# Side-chain replacements in an antibody Fv against a Malpighiales RRM protein

The starting design was an antibody Fv modelled against an RRM domain-containing protein from Malpighiales, whose sequence here may be just one domain. All structures and binding effects were computed from models, and none was measured.

Target: MPKPILHGKYGTHHVLVLSDFPPSTRTIELEKLFQDFASRGFVIRWVNDTVALAVFQTPSIALEAQNHVQCPFVVRILDEDDILLGSIPARGELFGSLT

Starting Fv: VH: QVQLQQSGAELVKPGASVKLSCKASGYDFTYSKLYWVKQRPGQGLEWIGEIKTYNGNTNFNEKFKSKATLTVDKSSSTAYMQLSSLTSEDSAVYYCTRDGWEEYWGQGTLVTVSA VL: DIQMTQSPASLSVSVGETVTITCRASENIGLYLAWYQQKQGKSPQLLVYAADNLADGVPSRFSGSGSGTQYSLKINSLQSEDFGSYYCQHYYSRRWTFGGGTKLEIK

Predicted starting complex, target first:
Amino acid sequence: MPKPILHGKYGTHHVLVLSDFPPSTRTIELEKLFQDFASRGFVIRWVNDTVALAVFQTPSIALEAQNHVQCPFVVRILDEDDILLGSIPARGELFGSLT
Amino acid sequence: QVQLQQSGAELVKPGASVKLSCKASGYDFTYSKLYWVKQRPGQGLEWIGEIKTYNGNTNFNEKFKSKATLTVDKSSSTAYMQLSSLTSEDSAVYYCTRDGWEEYWGQGTLVTVSA
Amino acid sequence: DIQMTQSPASLSVSVGETVTITCRASENIGLYLAWYQQKQGKSPQLLVYAADNLADGVPSRFSGSGSGTQYSLKINSLQSEDFGSYYCQHYYSRRWTFGGGTKLEIK
Repeated sequence: MPKPILHGKYGTHHVLVLSDFPPSTRTIELEKLFQDFASRGFVIRWVNDTVALAVFQTPSIALEAQNHVQCPFVVRILDEDDILLGSIPARGELFGSLT
Repeated sequence: QVQLQQSGAELVKPGASVKLSCKASGYDFTYSKLYWVKQRPGQGLEWIGEIKTYNGNTNFNEKFKSKATLTVDKSSSTAYMQLSSLTSEDSAVYYCTRDGWEEYWGQGTLVTVSA
Repeated sequence: DIQMTQSPASLSVSVGETVTITCRASENIGLYLAWYQQKQGKSPQLLVYAADNLADGVPSRFSGSGSGTQYSLKINSLQSEDFGSYYCQHYYSRRWTFGGGTKLEIK
């Protein structure tokens, strides 16, 4: 099933921070964690080898995904005053349009 | 449709540099990573390195750390690989590929290093 | 560096047969193992990731298995479109190494 492209603008509450996963983790393995949400759309953006962002269409979908995912590493919603925002060199892209 | 369109074949002299491009279309360029893979004629595959297209962060196969430089231009949705100090060992097809649920490969760029 | 020993290097088989290709890593790679298919003149395509997960759209006649240092790709009921080269690839410890490949020829 092809993964849908995200549309519209999104904010920090559309975003889950995935962290403390092994540095060898591939994008497809992170996507598999959220396979039940594939038809509702999300994308993975990499911050570094052990931190990635899962960006969902709405805050309610992101919260649902957080509550359903089971994994041995950290999954949390990105806050508007999150310390991680200082480490994201293209912060403005969180609020840009996706087509 | 997702597409990775690579630049055309290169004929270069030993000692020179070449810059290969990989233009992405049909998806958000900041999604995932791009990987670069080398294949010499009649040989297997070698991983060169990766670049996280969101912020330009890279990892390399140690063998290629001094050979290859990876960059991105987000405004043109294009990734680049520069190969330096070329030798006959660098003659190969070079692929770019995007990791993810749907994995896509560029068509490859042939580099020929000849005196 | 983790060495990947892939066998056999080549194999001639008939349509309908079952094929097993093996890959041995010089150390434990923790299931961080993928399999790729490359047809003549084409780019590689992912078949299996994380040792035993089929990539989207890959026919169920393909399966991956293994753990630790020993991994296998099995093709049941080989079809004519399955010939080409097959590569294992570890992606453990941010180092990626491909095996030497197996050329699968249809008898």

Numbering is sequential along each chain. Binder residues carry VH or VL, and all others are the target's.

CDR-H1 and CDR-H2 lay along the target's V43–N48 strand and the adjoining D49. CDR-H3 and VL covered the P23–R26 loop and the helix after it, with VH D99, VH E103, VL Y36, VL Q89, VL Y91 and VL W96 surrounding R26.

## VH D99Y

VH D99, in CDR-H3, formed a salt bridge with target R26 and hydrogen-bonded to the T27 backbone. The tyrosine mutant was predicted to bind far worse than the starting design, which remained the running best. It could not be placed reliably, perhaps because a bulky, neutral ring cannot stand in for a compact carboxylate beside arginine.

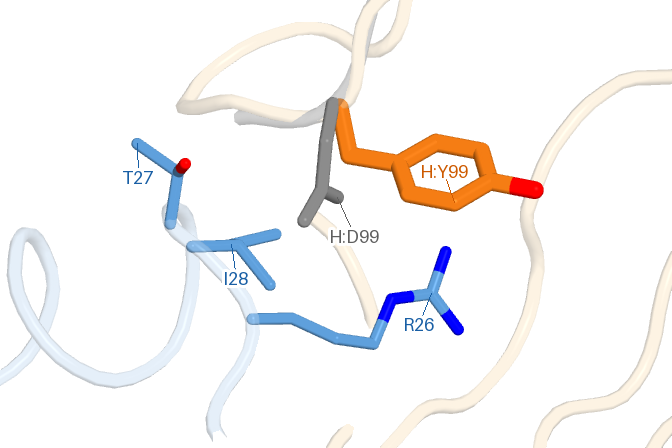
VH D99Y near target R26, T27 and I28, with the old side chain gray, the new one orange and target residues blue. In every panel, a dashed line is a polar contact in that particular model; the text goes by what most predictions agree on, which may be fewer bonds.

## VH Y54L

In CDR-H2, VH Y54 rested against target R45 and E93. Leucine was predicted to improve binding, and this mutant became the running best. It kept the R45 contact and gave up E93, while VH N57 reached N48 and VH N59 lost its hydrogen bond to D49. A smaller side chain may have settled more easily beside the strand.

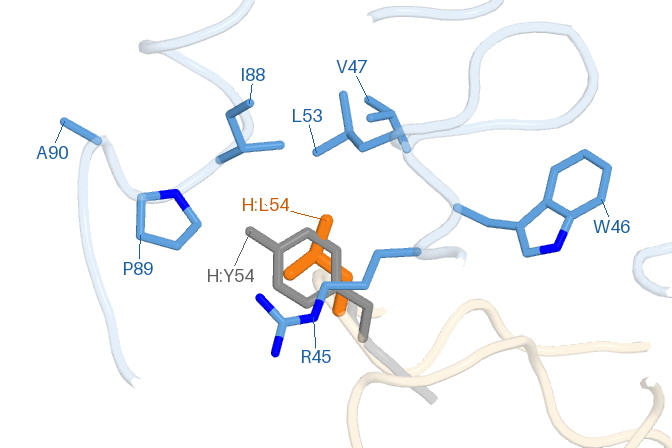
VH Y54L with target R45, W46, V47 and the I88–A90 stretch.

## VH N59Y

VH N59, also in CDR-H2, now only grazed target D49. Predicted binding was essentially unchanged with tyrosine, so the replacement was dropped. The ring did lie against D49, but covering a charged group without pairing its charge probably offered little.

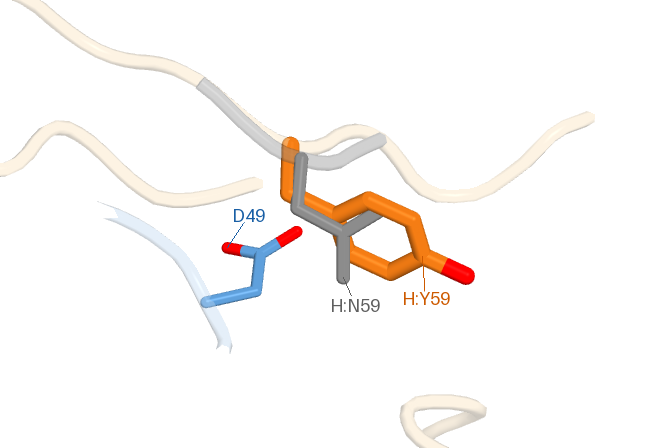
VH N59Y beside target D49.

## VL Y91S

VL Y91, in CDR-L3, touched target S24 and R26, hydrogen-bonding to E29 through its side chain and S24 through its backbone. The serine mutant was predicted to bind worse and was set aside. Only the backbone bond survived, and the salt bridges from VH D99 and VH E103 to R26 also disappeared. The ring may have helped hold that arginine in position.

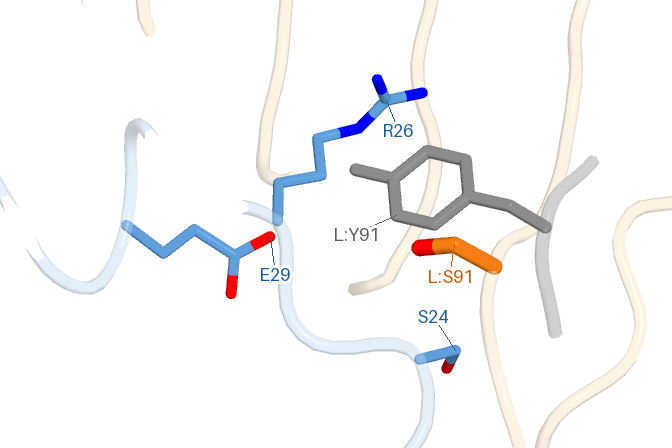
VL Y91S with target S24, R26 and E29.

## VL Y49F/Y91F

Framework residue VL Y49 leaned on target I28 and E29, while VL Y91 touched S24, R26 and E29. Removing both hydroxyls was predicted to impair binding, leaving the running best unchanged. VL F49 kept its contacts and added K32, whereas VL F91 retained only S24. Losing the E29 hydrogen bond was a plausible cost, though the pair did not separate the two effects.

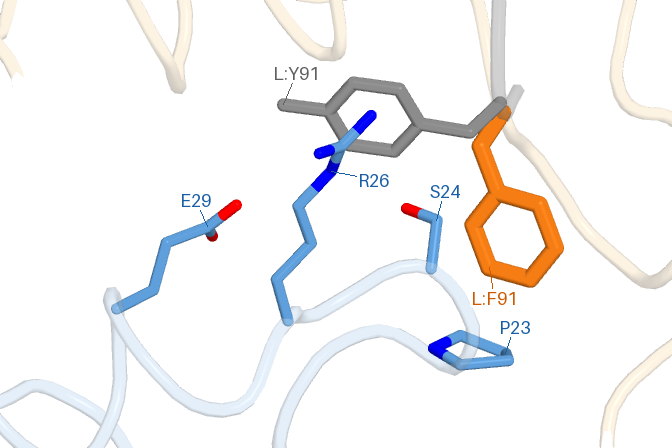
VL Y91F with target P23, S24, R26 and E29.

## VH G100Q

VH G100, in CDR-H3, made only glancing contact with target T27, I28 and E31. Glutamine was predicted to bind far worse and was not kept. It added no firm contact of its own, while VH Y31 lost its packing against E31 and VH S32 its packing against T27. The loop may need glycine's small size or backbone freedom to approach the helix.

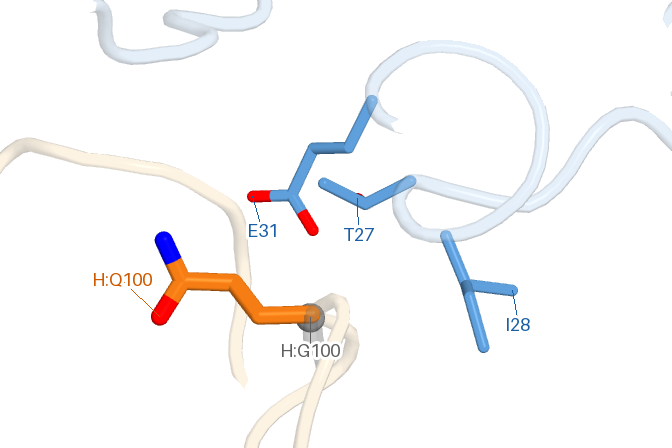
VH G100Q beside target T27, I28 and E31.

## VH Y31F

In CDR-H1, VH Y31 hydrogen-bonded to target E31 and lay against E31, V43 and I44. The phenylalanine mutant was predicted to bind worse than the running best and was discarded. Its ring held on to V43 alone, suggesting that the hydroxyl had tethered the side chain between helix and strand.

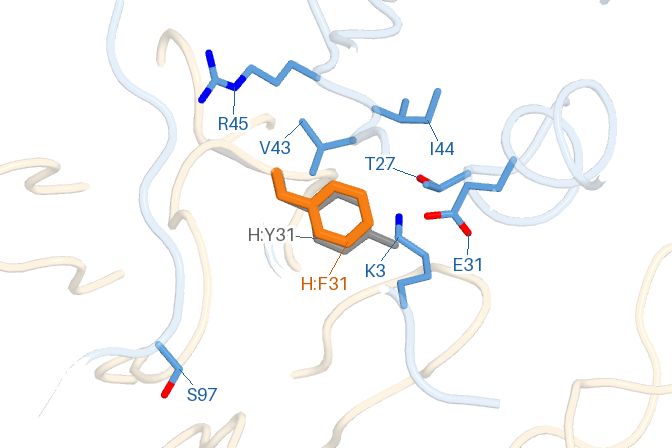
VH Y31F with target residues including E31, V43 and I44.

## VH K52F/L54Y

VH K52, in CDR-H2, ran along target W46 and N48 to a salt bridge with D49, and VH L54 touched R45. This pair, which restored the original tyrosine, was predicted to impair binding severely and went no further. VH F52 kept the packing without the salt bridge, and VH Y54 left R45 to bond with the S87 backbone. The VH T30–R45 and VH Y31–E31 hydrogen bonds also broke. Both the lost charge and the returning tyrosine probably contributed.

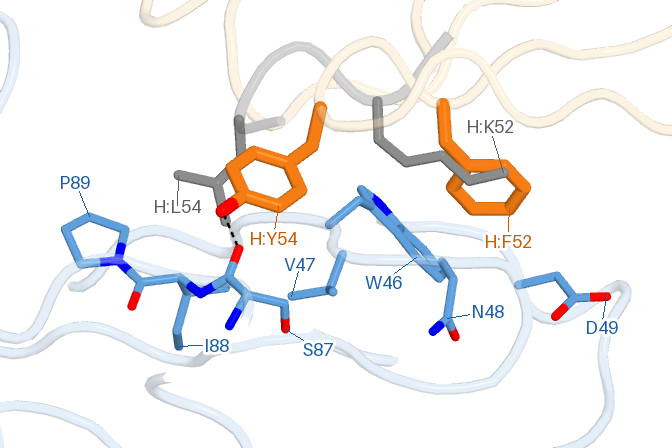
VH K52F/L54Y with target W46–D49 and S87–P89.

## VH N55Y/W101Y

VH N55, in CDR-H2, hydrogen-bonded to the target's V47 backbone. VH W101, in CDR-H3, touched E31 and K32, with a backbone hydrogen bond to E31. The double mutant was predicted to bind about equally well, and the running best stood. VH Y55 traded its hydrogen bond for packing against V47, I88 and P89, while VH Y101 kept only the backbone bond. Gains and losses may have cancelled.

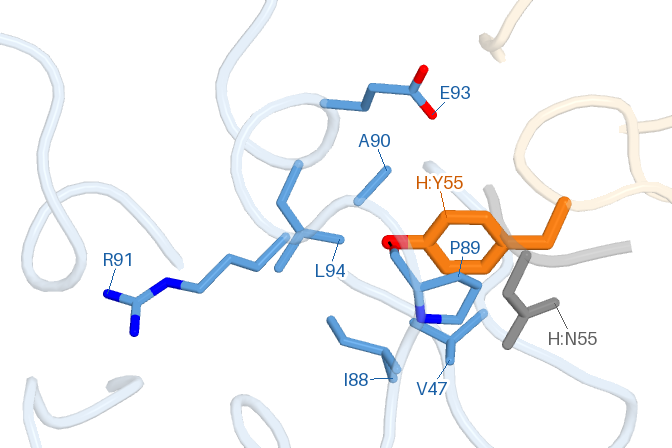
VH N55Y with target V47 and nearby residues including I88 and P89.

## VH K33L, VL Y92W

VH K33, in CDR-H1, lay against target W46, and VL Y92, in CDR-L3, just brushed S24. Together the replacements were predicted to improve binding, and both joined VH Y54L in the running best. Leucine kept the W46 contact, and tryptophan still scarcely reached S24. Elsewhere, VH L54 gained L94, VH N55 gained P89 and VH N59 recovered its D49 hydrogen bond, though VL Y91 lost its bond to S24. Leucine may suit the W46 ring by covering it without burying a charge, but neither replacement was tried alone.

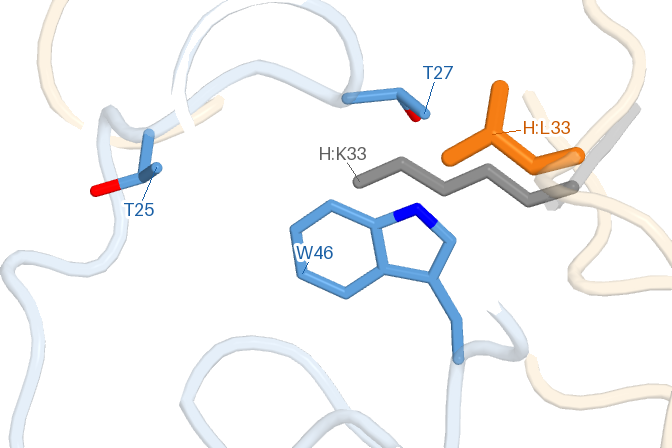
VH K33L with target T25, T27 and W46.

## VL Y49F

VL Y49 still rested on target I28 and E29. On its own, phenylalanine was predicted to bind worse, so tyrosine stayed. The ring again kept both contacts and added K32, while distant VH packing against P89, E93 and L94 fell away. The local contacts did not explain the decline. This replacement could also have accounted for some or all of the loss in VL Y49F/Y91F.

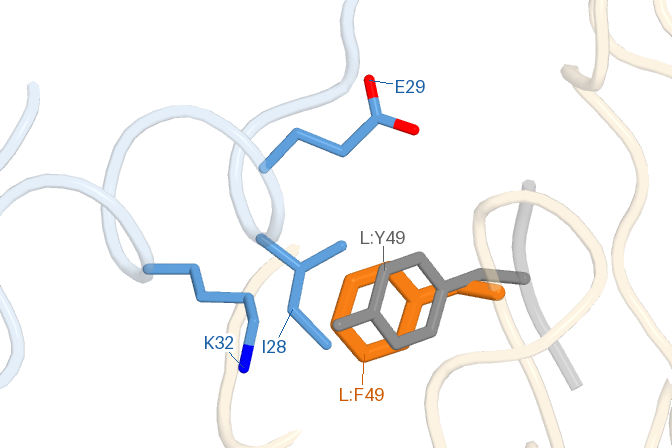
VL Y49F beside target I28, E29 and K32.

## VH D99N, VL W96R

VH D99 paired with target R26 and hydrogen-bonded to both the backbone and side chain of T27. VL W96, in CDR-L3, flanked R26. Predicted binding fell sharply, and neither replacement was adopted. No dependable binding arrangement emerged. Removing a negative charge and adding a positive one near R26 probably made its pocket inhospitable, though the individual costs were unknown.

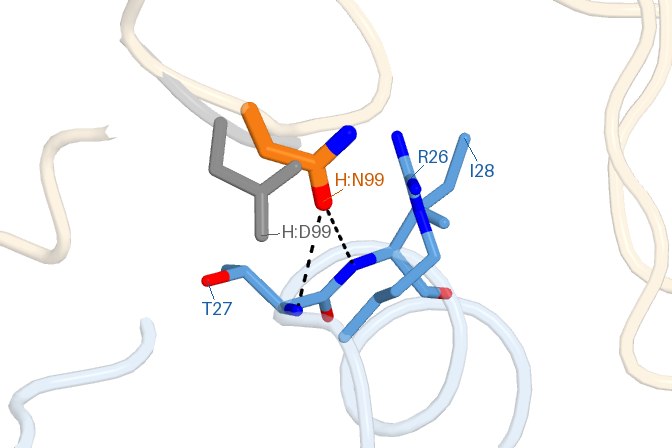
VH D99N with target R26, T27 and I28.

## VH D99F, VL Y91R

Here VH D99 held target R26 and T27, while VL Y91 touched R26 and hydrogen-bonded to E29. The mutant was predicted to bind far worse than the running best and was rejected. Its position on the target was too uncertain to assign contacts. As before, the likely trouble was a lost carboxylate combined with another arginine near R26.

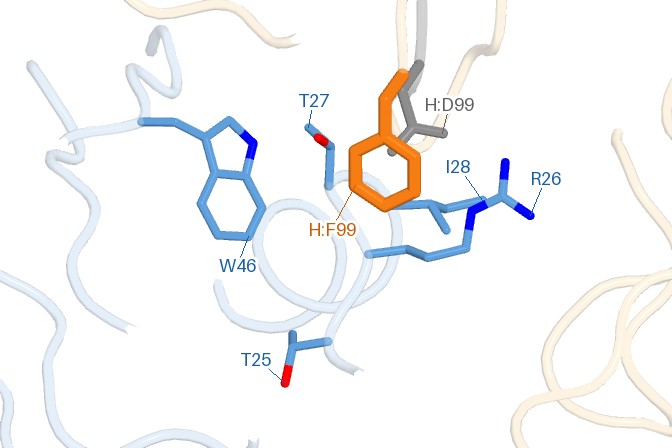
VH D99F laid onto the earlier design's pose, with target T25–I28 and W46.

## VH L54S, VL D56N

VH L54 touched target R45 and L94, and VL D56, in CDR-L2, had by now formed a salt bridge with K32. The pair made little difference to predicted binding and was not carried forward. Serine hydrogen-bonded to the W46 backbone, while asparagine made no lasting target contact. The new bond may have offset the losses. This would fit VH position 54 preferring something smaller than tyrosine, without strictly needing a hydrophobic group.

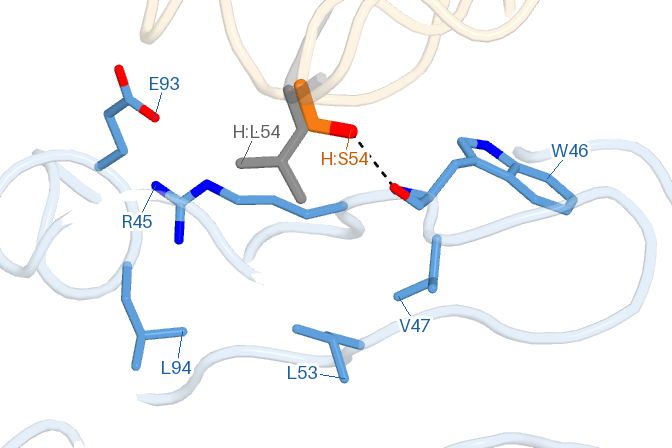
VH L54S with target residues including R45, W46 and L94.

## VH G100M, VL Y32N

VH G100 sat lightly against target T27, I28 and E31, and VL Y32, in CDR-L1, covered S24. These replacements were predicted to impair binding greatly, so the running best was retained. The model gave no trustworthy placement. Methionine may have disturbed CDR-H3 much as glutamine apparently did, but losing the ring over S24 could also have mattered.

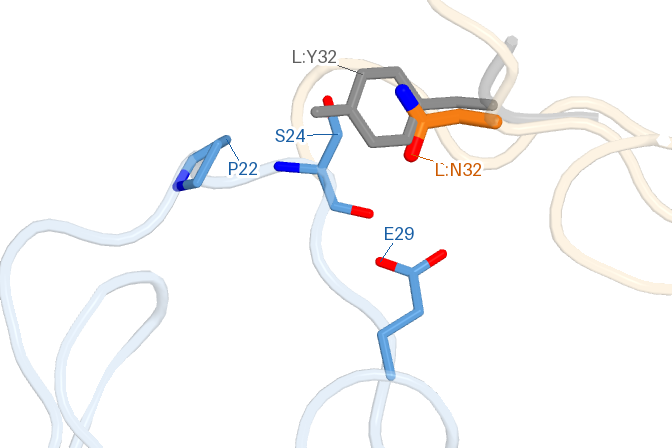
VL Y32N laid onto the earlier design's pose, with target P22, S24 and E29.

## The resulting Fv

The best design overall carried VH K33L/Y54L and VL Y92W. It was predicted to bind far better than the start, with a confidently modelled interface.

Final Fv: VH: QVQLQQSGAELVKPGASVKLSCKASGYDFTYSLLYWVKQRPGQGLEWIGEIKTLNGNTNFNEKFKSKATLTVDKSSSTAYMQLSSLTSEDSAVYYCTRDGWEEYWGQGTLVTVSA VL: DIQMTQSPASLSVSVGETVTITCRASENIGLYLAWYQQKQGKSPQLLVYAADNLADGVPSRFSGSGSGTQYSLKINSLQSEDFGSYYCQHYWSRRWTFGGGTKLEIK

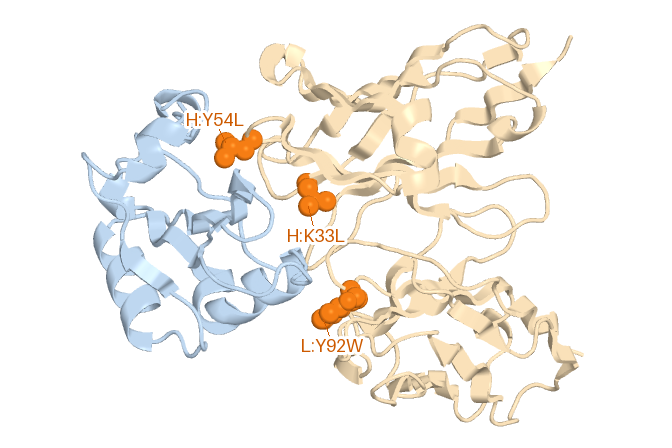
The final complex, with the target pale blue, the binder pale orange and side chains that differ from the start as orange spheres.

## What this target wants

The predictions favored an acidic, aromatic pocket around target R26, with aspartate at VH 99 and tyrosine at VL 91, supported by VH E103, VL Y36, VL Q89 and VL W96. Every mutant lacking that aspartate fared far worse, including those that added arginine nearby.

Along the target's helix, they favored glycine at VH 100 and tyrosine over phenylalanine at VH 31 and VL 49. Along the strand, the best design paired VH D28 with R45 and VH K52 with D49, and had a modest side chain at VH 54. Leucine at VH 33, against W46, was favored in combination with tryptophan at VL 92.

On these predictions, a binder should avoid positive charge near R26, bulk at VH 100, aromatic rings at VH 52 and 54 together, and loss of the hydroxyls facing the helix. Extra contact alone, as with VH N59Y, brought no predicted gain.